A tyrosine on a strand near the N terminus of YafQ, a bacterial mRNA interferase, marked the site considered here. Two loops of a nanobody formed backbone hydrogen bonds with it, while a third lay against the neighboring helices. All structures and mutational effects came from computational assessment of the interface, and none from experiment.

Target sequence: MLTPVYTRQFERDTKRMKKRGKNLDKLKIIIRSIVSEEPLDAIHRDHKLIGNWKGRRECHIETDWLLIYMVESDRVVFERTGTHSDLFQL

Starting nanobody: EVQLVESGGGLVKPGGSLRLSCAASGFTFSDYAMAWFRQAPGKEREFVSAIFTFGFTLYADSVKGRFTISRDNAKNSLYLQMNSLRAEDTAVYYCARYVFEYEGGEPVEKDYWGQGTLVTVSS

Modelled complex:
């Protein structure tokens, strides 16, 4: 089991997705799997990020709803969640 | 200044219950997830439970089904209801607000911890 940690921006991101009508239960299920160190189903396409996001992982809660997180030693940092546009626009 | 003050610890027999409280000040409590950690004598501090701002809760396997985390945003307070207590629950319990902030593009840990409250479970 990893110790869960999150960023303040992650909290703002979840509020925004809730206001958009997203079902946060989908996010909760994925968070529990990551914290418990259980494999994510292939449908979530969990993978490492590169470039400016080096060291982070990304998975899909839905086709255009992403979770960005980073696993360190004995903890996991939940960094961001949102659409591709929310997270990758300059 | 961020302040976290725990209370409600004490001596209890195995199978008993306690309710811990944490009073928070110096920040907008409702904007942050909160957590409980504990440290038994001679051991490293360990995660107990967390509650996110959207109401999601997480529990360490060792306390799941026995402990319940809750918060009251109107009172700036975090709680831990501890039931079916065991000798191995003996520890100092810490209230925590912890978050990474970004500084220069790198995440930096910005944890805040209370002074702790002692829970002793003994016959």
């Amino acid at each position: 089991m990893l110790t869960p940690v999150y960023t303040r921006q992650f909290e703002r991101d979840t509020k925004r997705m809730k206001k958009r009508g997203k079902n946060l239960d989908k996010l909760k299920i994925i968070i529990r799997s990551i914290v418990s160190e259980e494999p994510l189903d292939a449908i979530h396409r969990d993978h490492k990020l590169i470039g400016n996001w080096k060291g982070r992982r990304e998975c899909h809660i839905e086709t255009d709803w992403l979770l960005i997180y980073m696993v360190e030693s004995d903890r996991v940092v939940f960094e961001r969640t949102g659409t591709h546009s929310d997270l990758f626009q300059l | 200044e961020v302040q976290l003050v725990e209370s409600g610890g004490g001596l209890v027999k195995p199978g008993g219950s306690l309710r811990l409280s944490c009073a928070a000040s110096g920040f907008t409590f409702s904007d942050y997830a909160m957590a409980w950690f504990r440290q038994a004598p001679g051991k490293e501090r360990e995660f107990v439970s967390a509650i996110f701002t959207f109401g999601f809760t997480l529990y360490a396997d060792s306390v799941k089904g026995r402990f319940t985390i809750s918060r009251d945003n109107a009172k700036n307070s975090l709680y831990l209801q501890m039931n079916s207590l065991r000798a191995e629950d003996t520890a100092v319990y810490y209230c925590a607000r912890y978050v990474f902030e970004y500084e220069g593009g790198e995440p930096v840990e910005k944890d805040y911890w209370g002074q702790g409250t002692l829970v002793t479970v003994s016959s």

Numbering is sequential along each chain and follows no antibody scheme. Residues belong to the nanobody unless assigned to the target, YafQ. Each design was made from and compared with the incumbent, the best design up to that point.

## Design 1: F52Y/T53P

In CDR2, F52 rested on target F10, and T53 hydrogen-bonded to target E11. F52Y/T53P was computed to be strongly unfavorable and gave no reliable model of the complex. Proline lacks both a hydroxyl and a backbone NH, so it probably disrupted the bonds to E11, although the tyrosine may also have contributed.

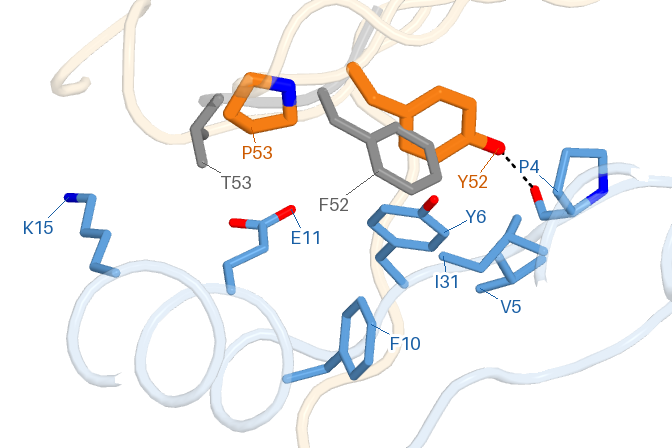
F52Y/T53P near target F10 and E11, with old side chains in gray, new ones in orange and target residues in blue. Dashes in these pictures mark polar contacts in a single prediction; the text counts only contacts that most of the models share.

## Design 2: D31L/F52L

D31L/F52L replaced a CDR1 aspartate that formed salt bridges with target R8 and K15, along with the ring against target F10. The pair was computed to be unfavorable. Its binding geometry was uncertain, leaving lost charge pairing and lost aromatic packing as possible causes.

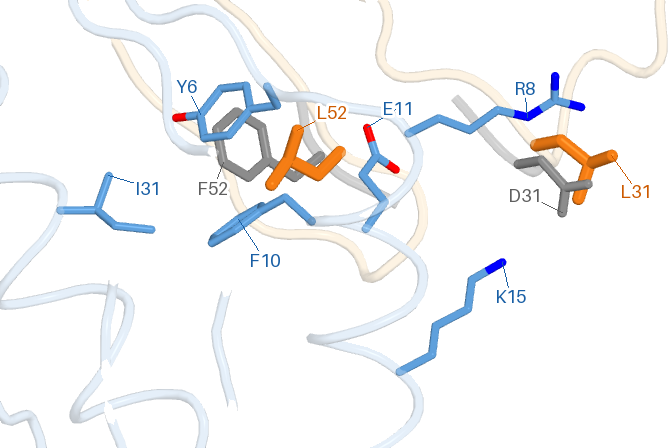
D31L/F52L beside target R8, F10 and K15.

## Design 3: A33S/F100Y

A33S/F100Y altered both backbone partners of target Y6; F100, in CDR3, also contacted target V5, R75 and V77. The computed effect was neutral. S33 bonded to target E11 and Y100 to target E72, but T53 lost a hydrogen bond and packing with E11, suggesting that gains and losses cancelled.

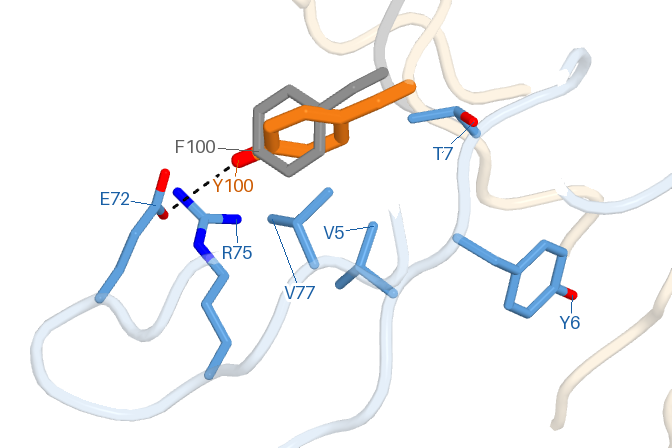
F100Y among target V5, Y6, E72 and V77.

## Design 4: Y32W/Y98R

Y32 lay against target R8 and hydrogen-bonded to it, while Y98 covered target P4 and V5. Y32W/Y98R was computed to make little difference. W32 kept only the packing, and R98 approached the similarly charged target R75. Neither tyrosine appeared essential.

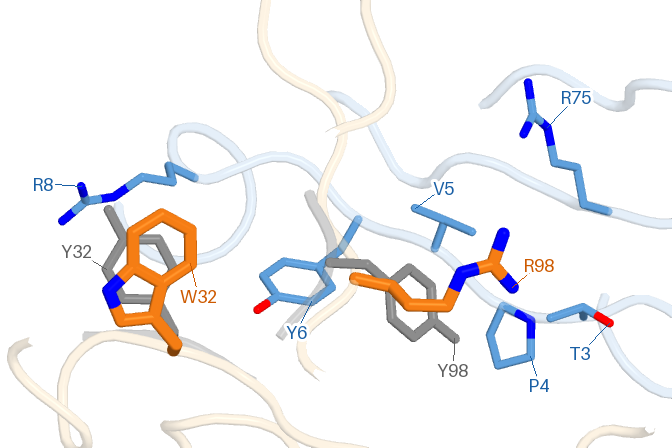
Y32W/Y98R with target P4, V5, R8 and R75.

## Design 5: Y32I/T57E

Y32I/T57E removed the ring beside target R8 and changed a CDR2 threonine that grazed target R32. It was computed to be neutral. Both new residues made only marginal contact, and D31 lost its salt bridge to R8, implying that this bridge was dispensable.

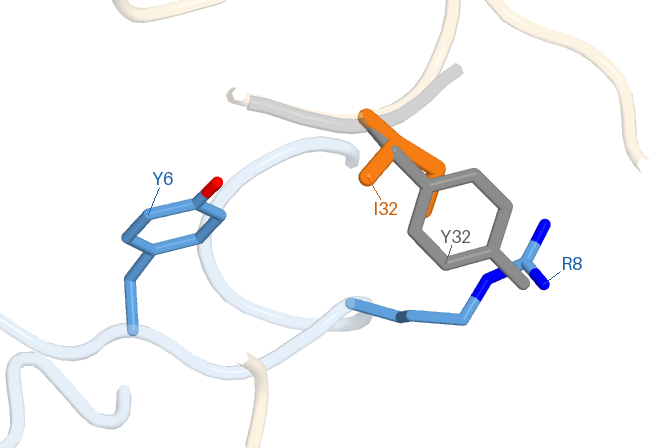
Y32I next to target Y6 and R8.

## Design 6: F52S/Y59L

F52S/Y59L exchanged the ring on target F10 and a tyrosine that scarcely reached target M1. The combination was computed to be unfavorable, and the nanobody could not be placed with confidence. Every design that replaced F52 had fared worse, suggesting a preference for phenylalanine, though none changed it alone.

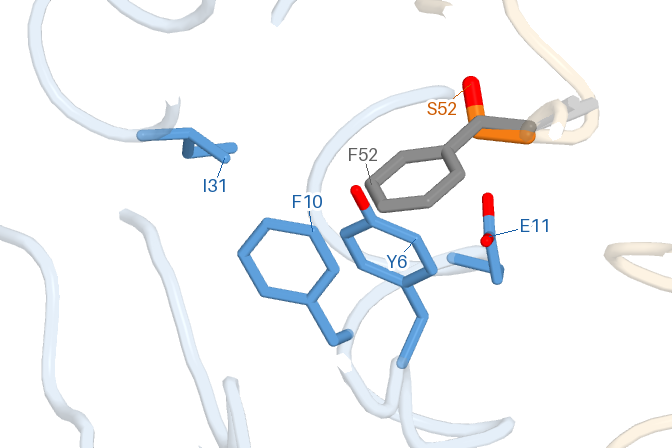
F52S near target Y6, F10 and I31.

## Design 7: T53R/G105Q

T53 bonded to target E11, whereas G105 in CDR3 only brushed target R56. T53R/G105Q was computed to be highly unfavorable, with no dependable structure. Arginine might have been expected to suit a neighboring glutamate; its length, or the loss of a flexible glycine, may have outweighed that attraction.

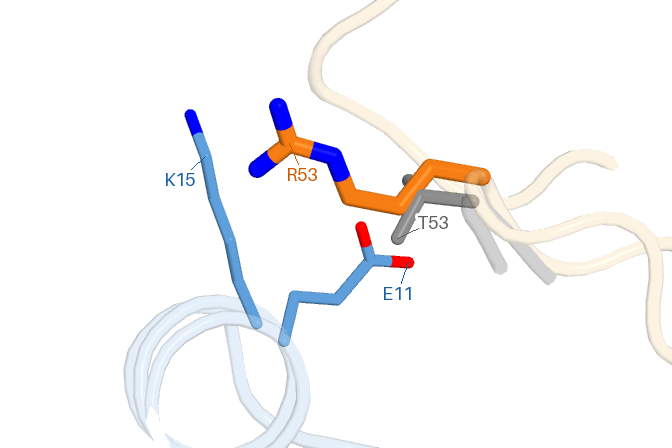
T53R beside target E11 and K15.

## Design 8: Y98R/F100Y

Y98R/F100Y changed two CDR3 rings that shared target V5, with Y98 also on target P4 and F100 on target R75 and V77. The outcome was computed to be neutral. Y100 added hydrogen bonds to target E72 and R75, perhaps offset by repulsion between R98 and that same arginine.

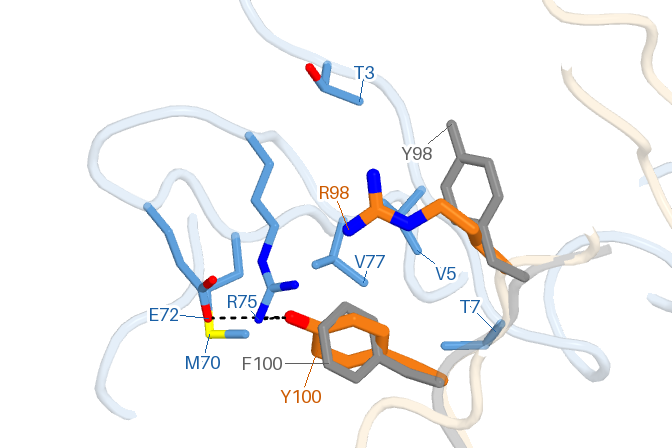
Y98R/F100Y with target V5, E72 and R75.

## Design 9: M34V/F56D

M34 had little contact with target Y6, but F56 lay across the helical target residues K28, I31 and R32. M34V/F56D was computed to be strongly unfavorable and yielded no trustworthy complex. Despite its positive charges, this patch probably needed a nonpolar partner for the isoleucine and the aliphatic stems of the basic residues.

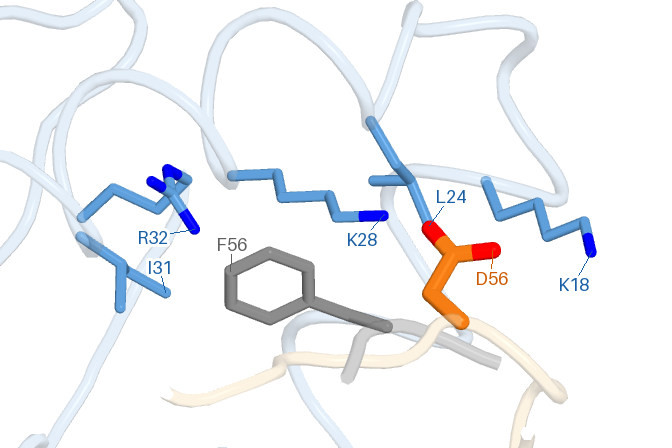
F56D facing target K28, I31 and R32.

## Design 10: Y98R/F100V

Y98R/F100V removed the rings over target P4, V5, R75 and V77. Computed to be favorable, it displaced the starting design as the incumbent. R98 gained a backbone hydrogen bond to target Y6, while V100 kept its own and contacted target T7 and V77. Only position 100 differed from design 8, so valine outperformed tyrosine in this background, possibly because β-branched residues suit strand-like pairing.

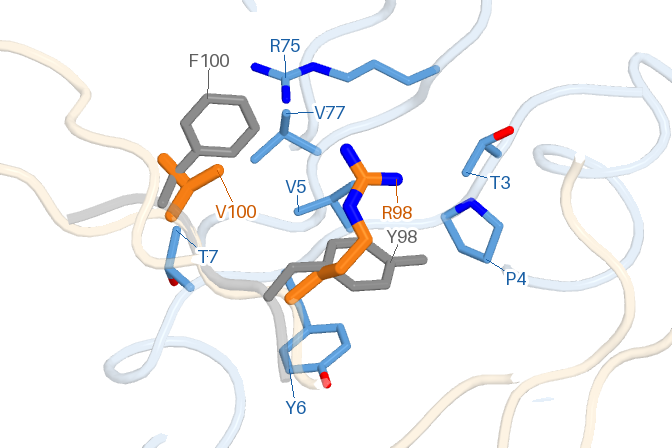
Y98R/F100V along target V5, Y6, T7 and V77.

## Design 11: F56M/V100Y

F56M/V100Y replaced the ring on target K28, I31 and R32 and the valine on target T7 and V77. No appreciable change was computed. M56 held the same helical patch, consistent with a need for nonpolar character there, and Y100 again bonded to target E72 and R75.

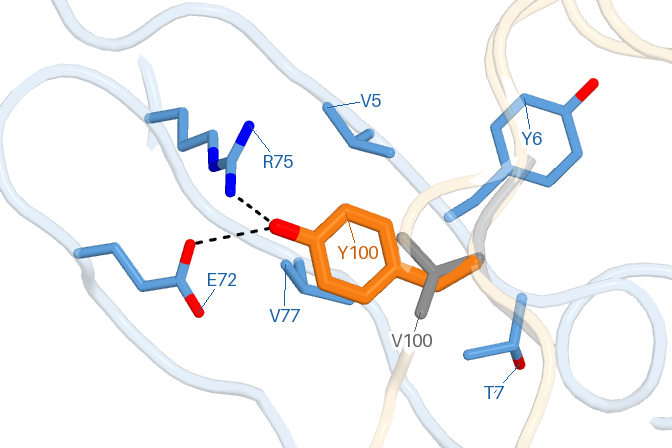
V100Y near target E72, R75 and V77.

## Design 12: F54L/R98H

F54 in CDR2 sat against target T14 and L24, and R98 met target V5 and Y6. F54L/R98H was computed to be unfavorable. L54 touched target T14 and K15 but no longer L24, and H98 lost the backbone bond to Y6. Either loss could have been responsible.

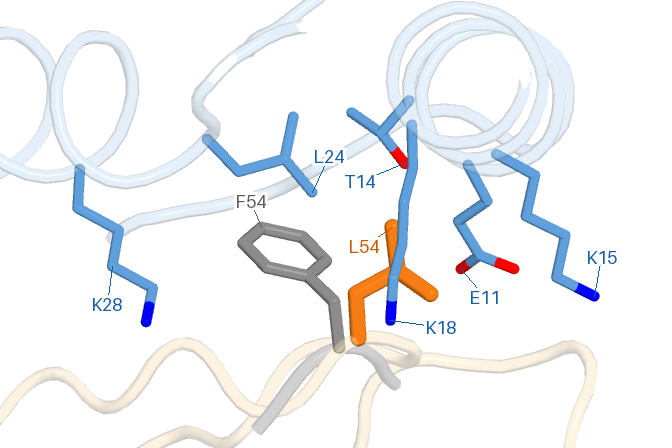
F54L among target T14, K15 and L24.

## Design 13: F54N/V100L

F54N/V100L substituted the ring on target T14 and L24 and the valine paired with target Y6. The computed effect was very unfavorable, and the binding mode was unresolved. Since position 100 had accepted larger residues, placing a polar amide at the nonpolar contact of position 54 was the likelier cause.

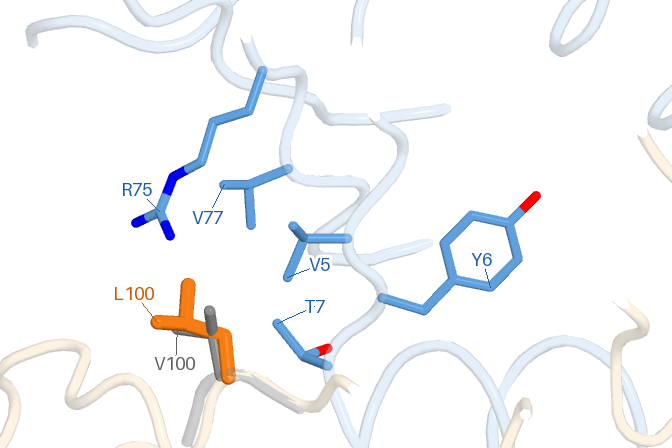
V100L beside target Y6, T7 and V77.

## Design 14: F54W/F56R

F54W/F56R changed both CDR2 rings spanning target T14, L24, K28, I31 and R32. It was computed to be strongly unfavorable, without a credible bound structure. Tryptophan may have been too bulky, and arginine may have been repelled by the two basic target residues.

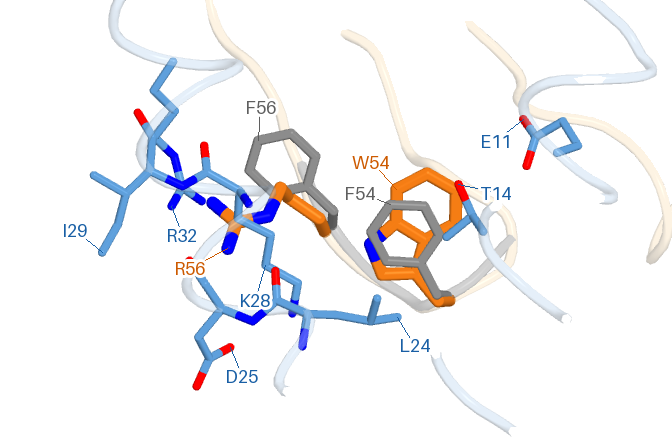
F54W/F56R laid onto the incumbent's pose, near target T14, L24, K28 and R32.

## Design 15: F56L/P107L

F56 covered target K28, I31 and R32, while P107 in CDR3 had no consistent partner. F56L/P107L was computed to be strongly favorable and became the incumbent. L56 retained the helical contacts, and L107 lightly met target T7, R56, M70 and E79. F54 gained packing on target F10 and L27 and a backbone bond to K28, as F52 left F10. The smaller leucine may have let CDR2 settle closer, although removing the proline could also have relaxed CDR3.

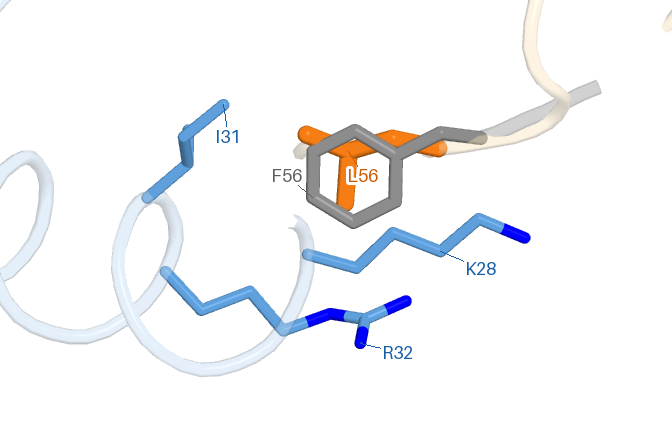
F56L against target K28, I31 and R32.

## Design 16: D31N/F54S

By this stage D31 only skimmed target R8, E11 and K15, whereas F54 was surrounded by target F10, T14, L24, L27, K28 and I31. D31N/F54S was computed to be highly unfavorable. No reliable complex emerged, but serine would probably have left this largely hydrophobic pocket empty.

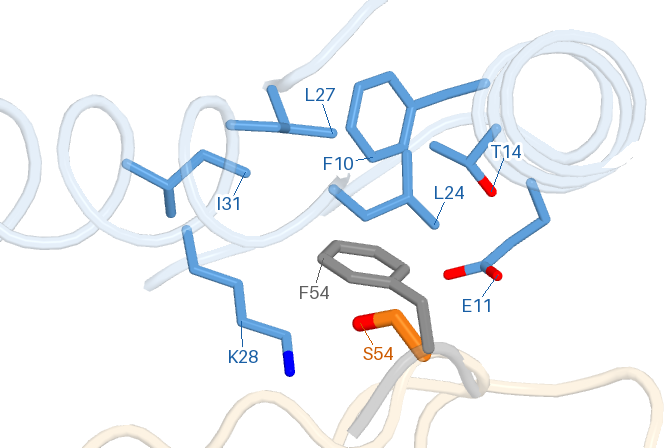
F54S laid onto the incumbent's pose, among target F10, T14, L24 and L27.

## Design 17: T53H/V100Y

T53 now made only slight contact with target E11, and V100 touched target T7 while pairing with the backbone of target Y6 and R8. T53H/V100Y was computed to be favorable and was retained. H53 lay against E11 and hydrogen-bonded to target T14. Y100 preserved the pairing, added packing on target V5 and V77, and bonded to target R75. Tyrosine had brought no net gain in earlier designs, so the benefit may have depended on the histidine or the altered background.

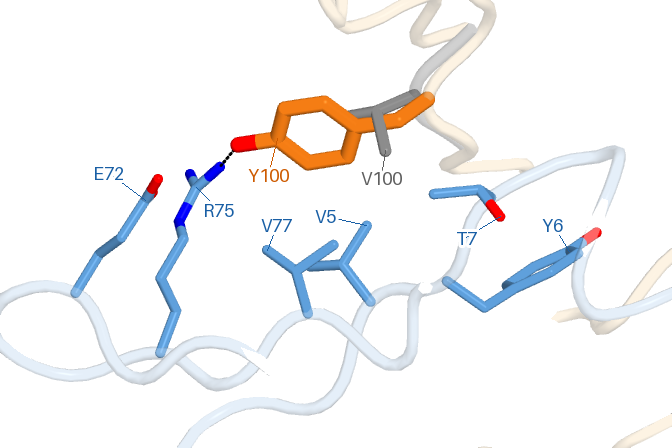
V100Y with target V5, Y6, R75 and V77.

## The resulting interface

Design 17 was the best overall. It carried T53H/F56L/Y98R/F100Y/P107L and was computed to be far more favorable than the start.

Final sequence: EVQLVESGGGLVKPGGSLRLSCAASGFTFSDYAMAWFRQAPGKEREFVSAIFHFGLTLYADSVKGRFTISRDNAKNSLYLQMNSLRAEDTAVYYCARRVYEYEGGELVEKDYWGQGTLVTVSS

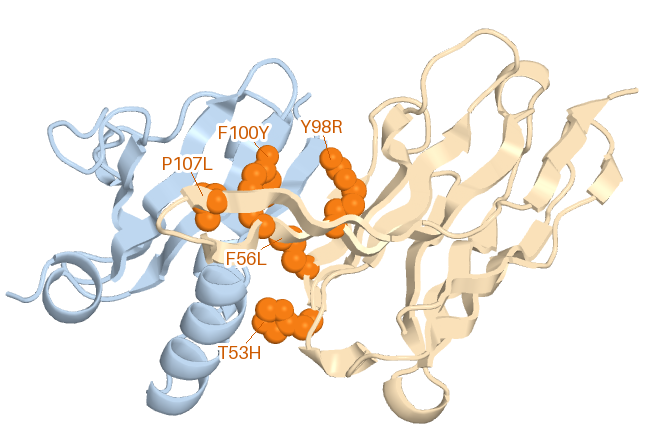
The final complex, with YafQ in pale blue, the nanobody in pale orange and the side chains that differ from the start as orange spheres.

The predictions favored a binder that paired with the target strand around Y6 and laid nonpolar side chains against the adjacent helices. On the strand side, A33 and position 100 supplied backbone bonds, supported by V99 and by framework F37 and F47 near the target's N terminus. Position 100 accepted valine, phenylalanine or tyrosine, with the preference apparently depending on context. Y102 and E109 provided polar partners for target E79 and R75, though neither was varied.

On the helical side, the predictions favored phenylalanine at 52 and 54 and a nonpolar residue at 56, with leucine faring best when accompanied by leucine at 107. Position 53 suited a moderately sized hydrogen-bonding residue, threonine or histidine, near target E11. Positions 32 and 57 were more permissive. With the caveat that mutations were always tested in pairs, the predictions argued against replacing F52 or F54, especially F54 with a small polar residue, against proline or arginine at 53, and against a charge of either sign at 56.